The starting design is a 94-residue minibinder that lays its fourth helix, with help from its third, against a putative bacterial PIN family toxin component of a toxin-antitoxin system. All structures and binding outcomes here are computational predictions, not assay results.

Target: MNTAAAEKTPIIVLDTNVLVAGLCRREHSPSYRILKNIQTGRVPLALTQKLFLEYEAVLTRNRVLKLIDATSDEVQMILNALVVIARESEVHYLWRPNLRDESDNFVLETAVASGALIVTKNIRDFSSSELQFPELVISTPQQFGDLYL

Starting design: DEDDKDKIKEEVLEALIKFVKNRGGSDPDSRREIKEALLEASKHISISDLFIFIAKELKKLKKKGKANPETIKPFYQILFDILLELRSKKRKDQ

Predicted starting complex, target first:
């Protein structure tokens, strides 16, 4: 028995590169569209404290501030809004990710803890994780938008 | 000018009070009004100064019991909407 997929969007976790791209793009970008749908509440967002701190660390780098054309204060306002909007999750298990990029480990931990779909611009960063967690779903922003938005 | 900024802040405060007192963010008219006031104010006041002003006023309203606690999430949804919209407009104008 199947329910209509368009009416049940999965809870997602954003790879940091999607968050950055969504803040750069003005309109019609897949990453920006996902941020707009998180903002309205249509797409539920998963977030853990570790992932939040990684977002903060990345977004406050001078190069990233210039890329997204934002001040540090504006980034803090964005992050505060995300915390309030998101469904906060905790990591309570002993498993430790071994992906090479530490930010990818925080994304993976959040996804496993929340049962969330990972939205990333680079699916290959998580390909070994699909073998370890067969129910894990990984999509690009375009793929997610096409299927659910 | 400085007098214009004070008038604009008063308009934002009036819209904020209306937003937080009644039905707390479930009223589409009050959501539209606070969003419109914030967007207009952002043309004259830096977004950082504006949000600092709002945070202080919201805290005062909460302490006085004049802010429905159910307004917190809807208010941050509106803030996020504005932050995303201002980024789009800023890039077009530049």
């Amino acid at each position: 028995m199947n329910t209509a997929a368009a009416e049940k969007t999965p809870i997602i976790v954003l790879d940091t590169n999607v968050l950055v791209a969504g803040l750069c793009r003005r309109e019609h970008s897949p990453s920006y569209r996902i941020l707009k749908n998180i903002q309205t509440g249509r797409v539920p967002l998963a977030l853990t404290q570790k992932l939040f701190l990684e977002y903060e660390a990345v977004l406050t780098r001078n190069r990233v501030l210039k890329l997204i054309d934002a001040t540090s204060d504006e980034v803090q306002m964005i992050l505060n809004a995300l915390v309030v909007i998101a469904r906060e999750s905790e990591v309570h298990y002993l498993w430790r990710p071994n992906l090479r990029d530490e930010s990818d480990n925080f994304v993976l931990e959040t996804a496993v803890a929340s049962g969330a779909l990972i939205v990333t611009k680079n699916i290959r960063d998580f390909s070994s994780s699909e073998l370890q967690f067969p129910e894990l779903v990984i999509s690009t922003p375009q793929q997610f938008g096409d299927l659910y938005l | 000018d400085e007098d214009d900024k004070d008038k604009i802040k008063e308009e934002v405060l009036e819209a904020l009070i209306k937003f937080v007192k009644n039905r707390g963010g479930s009223d589409p008219d009050s959501r539209r009004e606070i969003k419109e006031a914030l967007l207009e104010a952002s043309k004259h006041i830096s977004i950082s100064d504006l949000f600092i002003f709002i945070a202080k006023e919201l805290k005062k309203l909460k302490k006085k019991g004049k802010a429905n606690p159910e307004t917190i999430k809807p208010f941050y949804q509106i803030l996020f909407d504005i932050l995303l919209e201002l980024r789009s407009k800023k890039r077009k104008d530049q």

The binder's Tyr76, Phe80, Leu83 and Leu84 cover a largely hydrophobic surface that includes target Leu35, Ile78, Ala81 and Ile85. Its Arg87 and Lys90 reach target Glu74 and Asp69. Each variant is compared with the parent sequence, the best design so far.

What does p.Leu84Thr + p.Glu85Lys do to predicted affinity? It lowers it sharply. In helix 4, Leu84 rests on target Tyr32, Leu35 and Lys36, while Glu85 only grazes Tyr32. The variant cannot be placed reliably, perhaps because small, polar threonine leaves that patch uncovered.

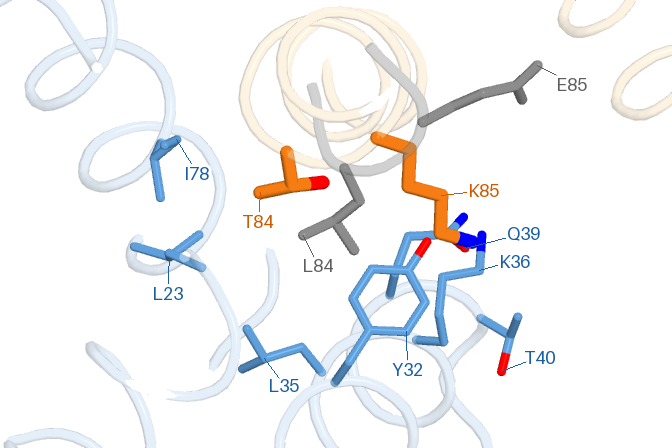
p.Leu84Thr + p.Glu85Lys overlaid on the parent pose near target Tyr32, Leu35 and Lys36, with old side chains gray, new ones orange and target residues blue. Dashes in these pictures mark polar contacts in a single prediction; the text goes by what most predictions agree on, which may be fewer bonds.

Do p.Gln77Ala + p.Phe80Tyr and the parent bind about equally? No, the variant is predicted to bind far worse. Gln77 hydrogen-bonds with target Gln39, and Phe80 sits against target Ala81, Leu82 and Ile85. No dependable pose emerges; either the lost amide or a hydroxyl on nonpolar surface could be responsible.

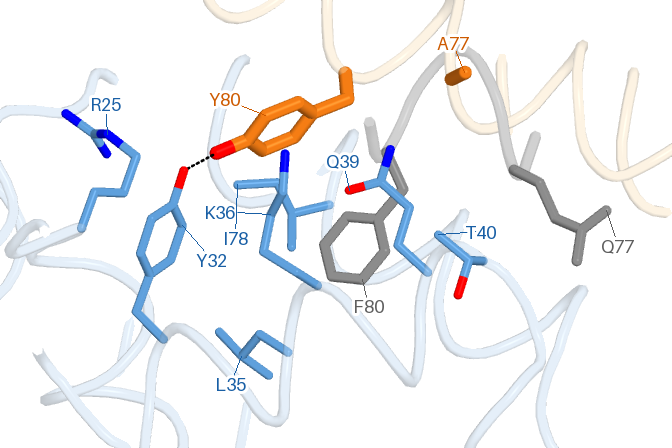
p.Gln77Ala + p.Phe80Tyr near target Leu35, Gln39 and Ile78.

Would binding be better or worse after p.Ser48Lys + p.Arg87Met? Better, the prediction says. In helix 3, lysine forms a salt bridge with target Asp73, which serine hardly reached. Arg87 gives up its bridge to target Glu74 and its hydrogen bonds to the target backbone, but methionine lies against target Arg25, Glu74 and Ile78, with a main-chain hydrogen bond to Arg25. Either substitution may supply the gain. This becomes the parent sequence.

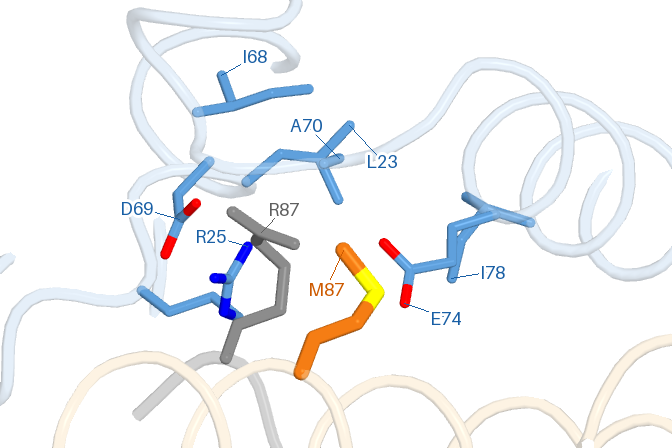
p.Arg87Met among target Arg25, Glu74 and Ile78.

Is p.Phe80Leu + p.Ser88Asp worth synthesizing for tighter binding? Probably, since predicted binding improves. Leucine covers less than phenylalanine but keeps target Gln39, Ile78 and Ala81. At binder position 88, a hydrogen bond to target Arg25 becomes a salt bridge, which plausibly helps. Both substitutions are carried forward.

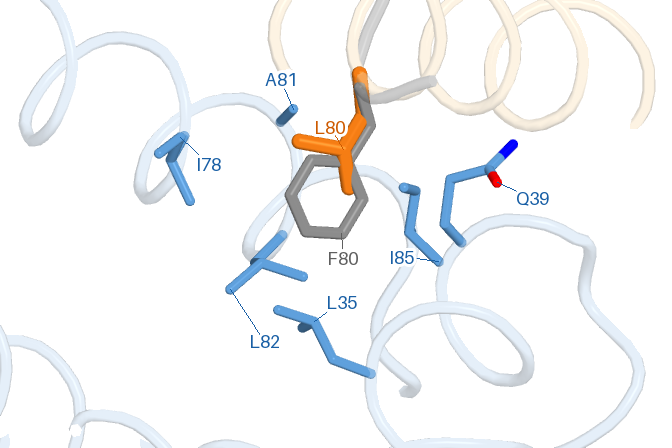
p.Phe80Leu beside target Gln39, Ile78 and Ala81.

Is it true that p.Phe51Tyr + p.Leu84Phe changes binding very little? Yes, predicted binding is about the same. Tyr51 stays on target Met77 and adds a hydrogen bond to target Asn80. Leu84 has only a light hold in this parent, whereas phenylalanine settles against target Leu23, Arg25, Leu35, Lys36 and Ile78. The added contacts bring no evident gain, and the parent stays.

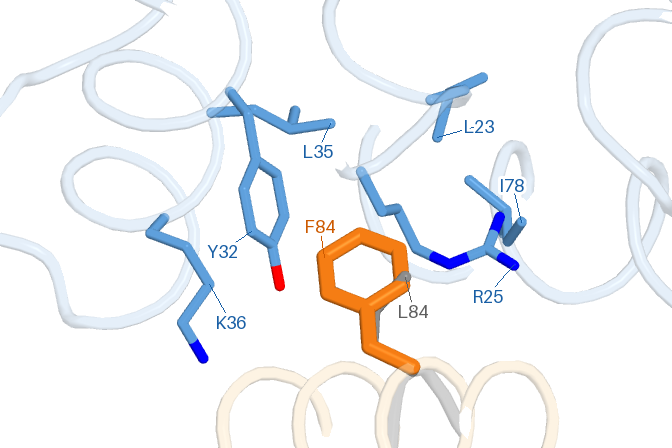
p.Leu84Phe among target Leu23, Arg25, Leu35 and Ile78.

What happens to affinity with p.Leu80Arg + p.Leu83Phe? It is predicted to fall steeply. Both leucines touch target Ile78, in the hydrophobic middle of the site. The variant finds no convincing pose, possibly because it buries a charge, crowds in a ring, or both.

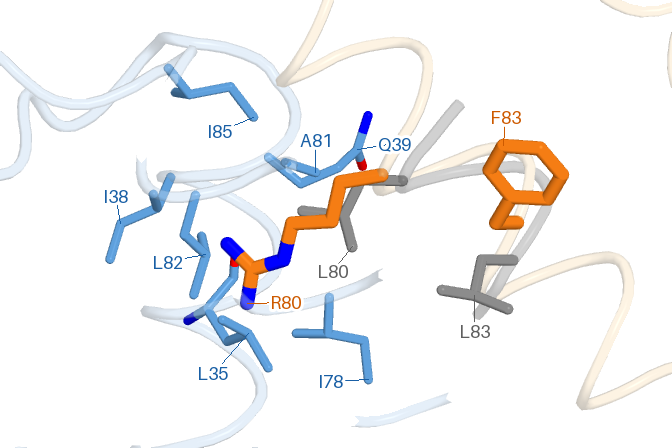
p.Leu80Arg + p.Leu83Phe overlaid on the parent pose near target Ile78, Ala81 and Leu82.

Does p.Ile72Lys + p.Asp88Tyr bind about as well as the parent? No, modelled binding is far worse. Ile72 only brushes target Val84, and lysine makes no lasting contact. Tyr88 leans on target Arg25 but cannot pair with its charge, and binder Asp81 loses its bridge to target Lys36. The lost charge pairs are a likely cost.

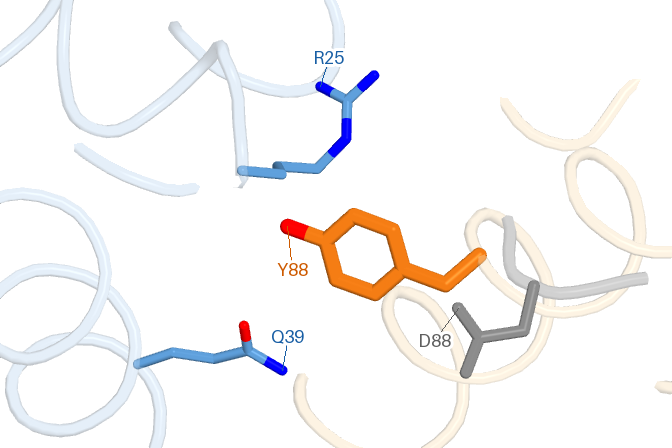
p.Asp88Tyr near target Arg25 and Gln39, with the parent overlaid on the variant's pose.

Would p.Lys73Arg + p.Tyr76His + p.Leu83Val + p.Leu84Phe bind better or worse? Better, by prediction. Arg73 adds a hydrogen bond to the backbone of target Ile85, despite nearing the like charge of target Arg87. His76 keeps tyrosine's contacts with target Ala81 and Val84. Val83 releases target Met77 but holds Ile78, while Phe84 again fills out against target Leu23, Arg25, Leu35 and Ile78. Since Phe84 brought no gain alongside Tyr51, it may need these neighbours, or the benefit may lie elsewhere. All four enter the parent sequence.

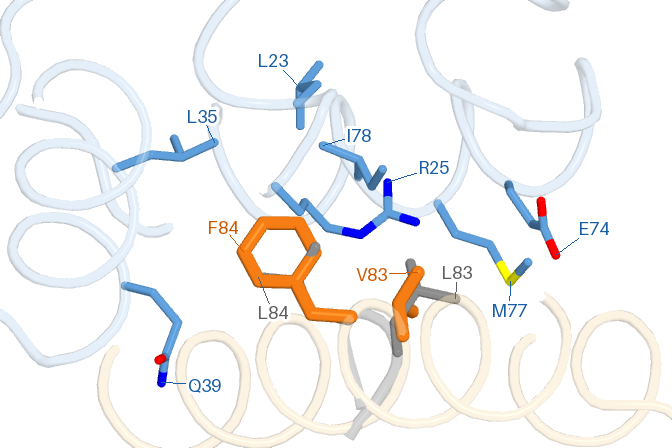
p.Leu83Val + p.Leu84Phe near target Leu23, Leu35, Met77 and Ile78.

For tighter binding, is p.Arg73Leu + p.Asp81Asn worth making? No, it is expected to bind worse. Leu73 still touches target Ile85, but its side chain cannot donate a hydrogen bond to that backbone. Asn81 drops aspartate's charge and loosens its contact with target Gln39. Either loss could matter.

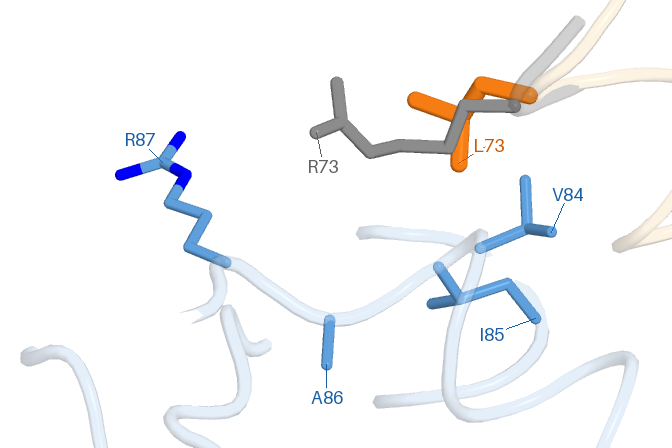
p.Arg73Leu beside target Ile85 and Arg87.

True or false: p.Phe84Trp + p.Lys90Tyr makes little difference? False; predicted binding deteriorates. The larger tryptophan trades target Leu23 and Arg25 for Lys36 and Gln39. Tyr90 forfeits lysine's salt bridge with target Glu74. Binder Arg91 takes over that partner but loses its hydrogen bond to target Cys24, and the rearrangement apparently falls short.

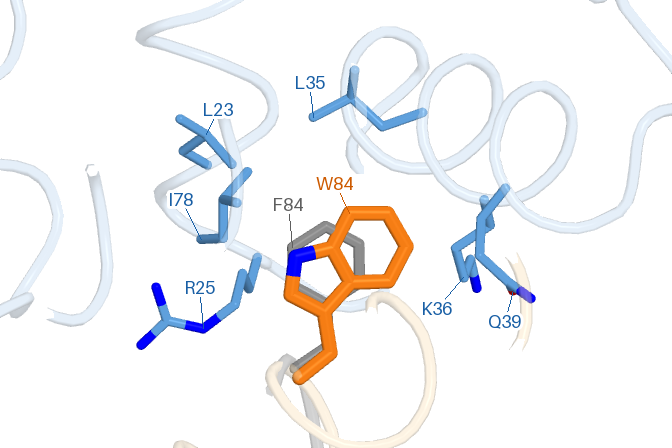
p.Phe84Trp among target Leu23, Leu35, Lys36 and Gln39.

What does p.His76Thr + p.Arg91Ala do to affinity? The computed affinity drops greatly. Threonine keeps target Ala81 and Val84 and adds Ile85. Alanine, however, loses Arg91's salt bridge to target Asp69 and its hydrogen bond to the target's Cys24 backbone, which seems the likelier cause. Binder Leu80 and Phe84 also shed contacts.

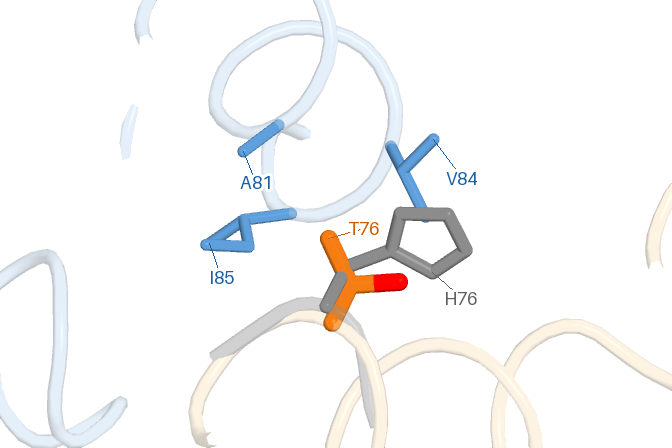
p.His76Thr against target Ala81, Val84 and Ile85.

Are p.Lys48Arg + p.His76Val and the parent about equal as binders? Yes, the predictions are similar. Arginine preserves the bridge to target Asp73, and valine meets the same target residues as threonine did. This tolerance for a small, branched side chain casts further suspicion on the loss of Arg91 in the previous variant. The parent is retained.

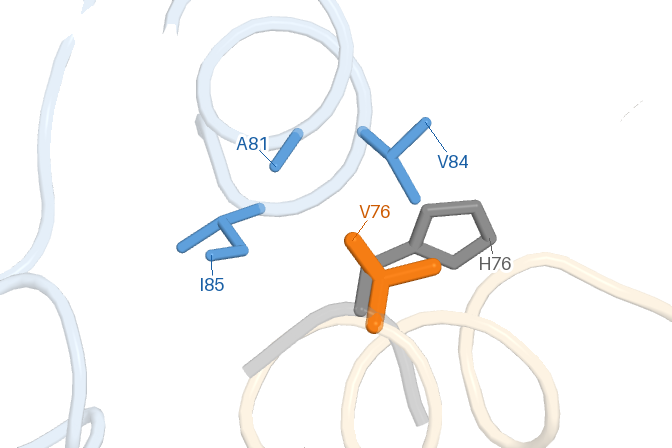
p.His76Val against target Ala81, Val84 and Ile85.

Is binding stronger or weaker after p.Val83Asn + p.Gln94Val? Much weaker, as modelled. Asparagine exchanges valine's contact with target Ile78 for a hydrogen bond to the target's Glu74 backbone, and binder Leu80 slips off target Leu82 and Ile85. Terminal Gln94 only skims target Asp69, and valine loses even that. A polar group in the hydrophobic centre is the more plausible problem.

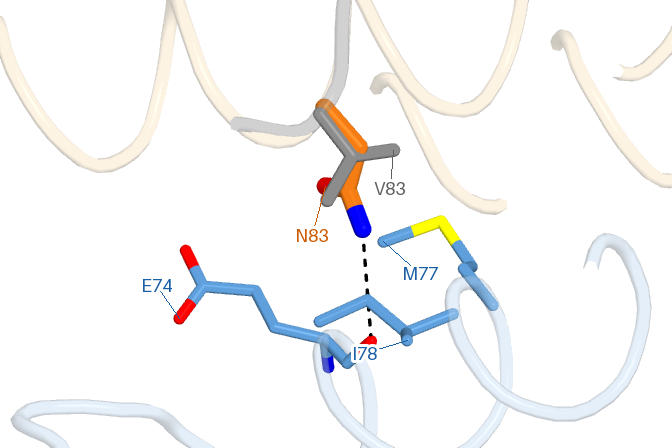
p.Val83Asn near target Glu74, Met77 and Ile78.

Would p.Ile47Val + p.Phe51Ile + p.Gln77Arg + p.Arg91Lys repay synthesis if the goal is tighter binding? No, predicted binding is far worse. Val47 and Ile51 both stay on target Met77. Arg77 keeps the main-chain hydrogen bond to target Gln39 and extends to Thr40 and Gly41. Lys91, though positive, loses arginine's bonds to target Asp69 and Cys24. That again points to binder position 91, without isolating it.

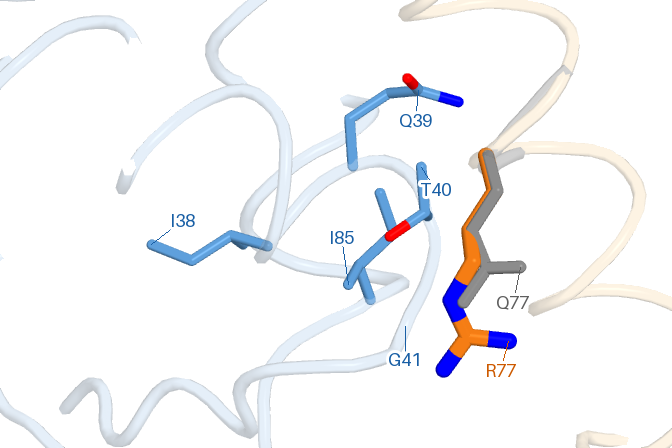
p.Gln77Arg beside target Gln39, Thr40, Gly41 and Ile85.

Does p.Phe51His + p.Gln77Leu + p.Phe84Pro + p.Asp88Lys leave binding much as it is? No, predicted binding deteriorates badly, with no reliable pose. The parent's residues here meet target Met77, Gln39, Leu35 and Arg25, respectively. Proline removes a ring and probably distorts helix 4, while lysine would face target Arg25 with a like charge.

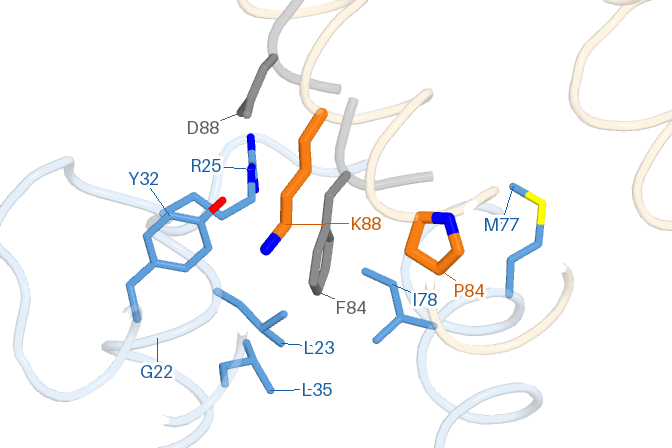
p.Phe84Pro + p.Asp88Lys overlaid on the parent pose near target Leu23, Arg25 and Leu35.

How does p.Lys48Gln + p.Phe51Ile affect affinity? It lowers it, according to the prediction. Ile51 remains on target Met77, but neutral glutamine gives up the salt bridge to target Asp73. That is the clearer loss, though the smaller side chain at binder position 51 may contribute.

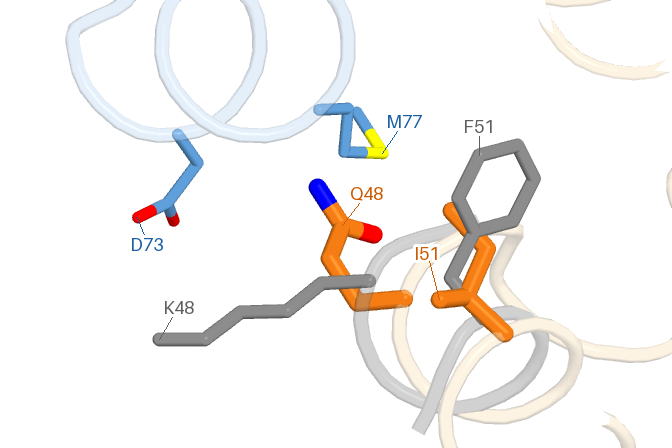
p.Lys48Gln + p.Phe51Ile near target Asp73 and Met77.

The best design overall is therefore the parent sequence carrying p.Ser48Lys + p.Lys73Arg + p.Tyr76His + p.Phe80Leu + p.Leu83Val + p.Leu84Phe + p.Arg87Met + p.Ser88Asp. It is predicted to bind far better than the starting design, with a confidently modelled interface.

Final design: DEDDKDKIKEEVLEALIKFVKNRGGSDPDSRREIKEALLEASKHISIKDLFIFIAKELKKLKKKGKANPETIRPFHQILLDIVFELMDKKRKDQ

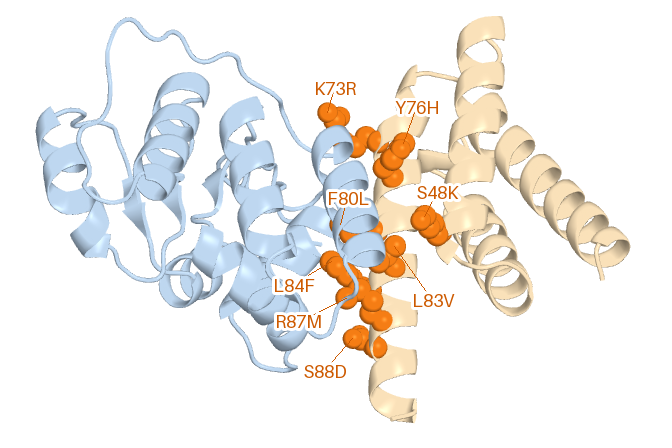
The whole final complex, with the target pale blue, the binder pale orange and side chains that differ from the start as orange spheres.

What, then, does this target want? Because substitutions came in groups, each preference is an inference. The predictions favor a nonpolar stripe on helix 4, with Leu80, Val83, Phe84 and Met87 gathered around target Ile78, supported by the binder's Ile47 and Phe51 on target Met77. Binder position 76 appears to accept histidine or valine.

Around that core they favor matched polar partners: lysine or arginine at binder position 48 for target Asp73, Asp88 for target Arg25, Lys90 for target Glu74, and Arg91 for target Asp69 and the Cys24 backbone. The binder's Arg73 reaches the target's Ile85 backbone, while its Gln77 and Asp81 meet target Gln39. The predictions argue against polar or charged side chains in the stripe, proline within the helix, a ring as large as tryptophan at position 84, and giving up the surrounding salt bridges.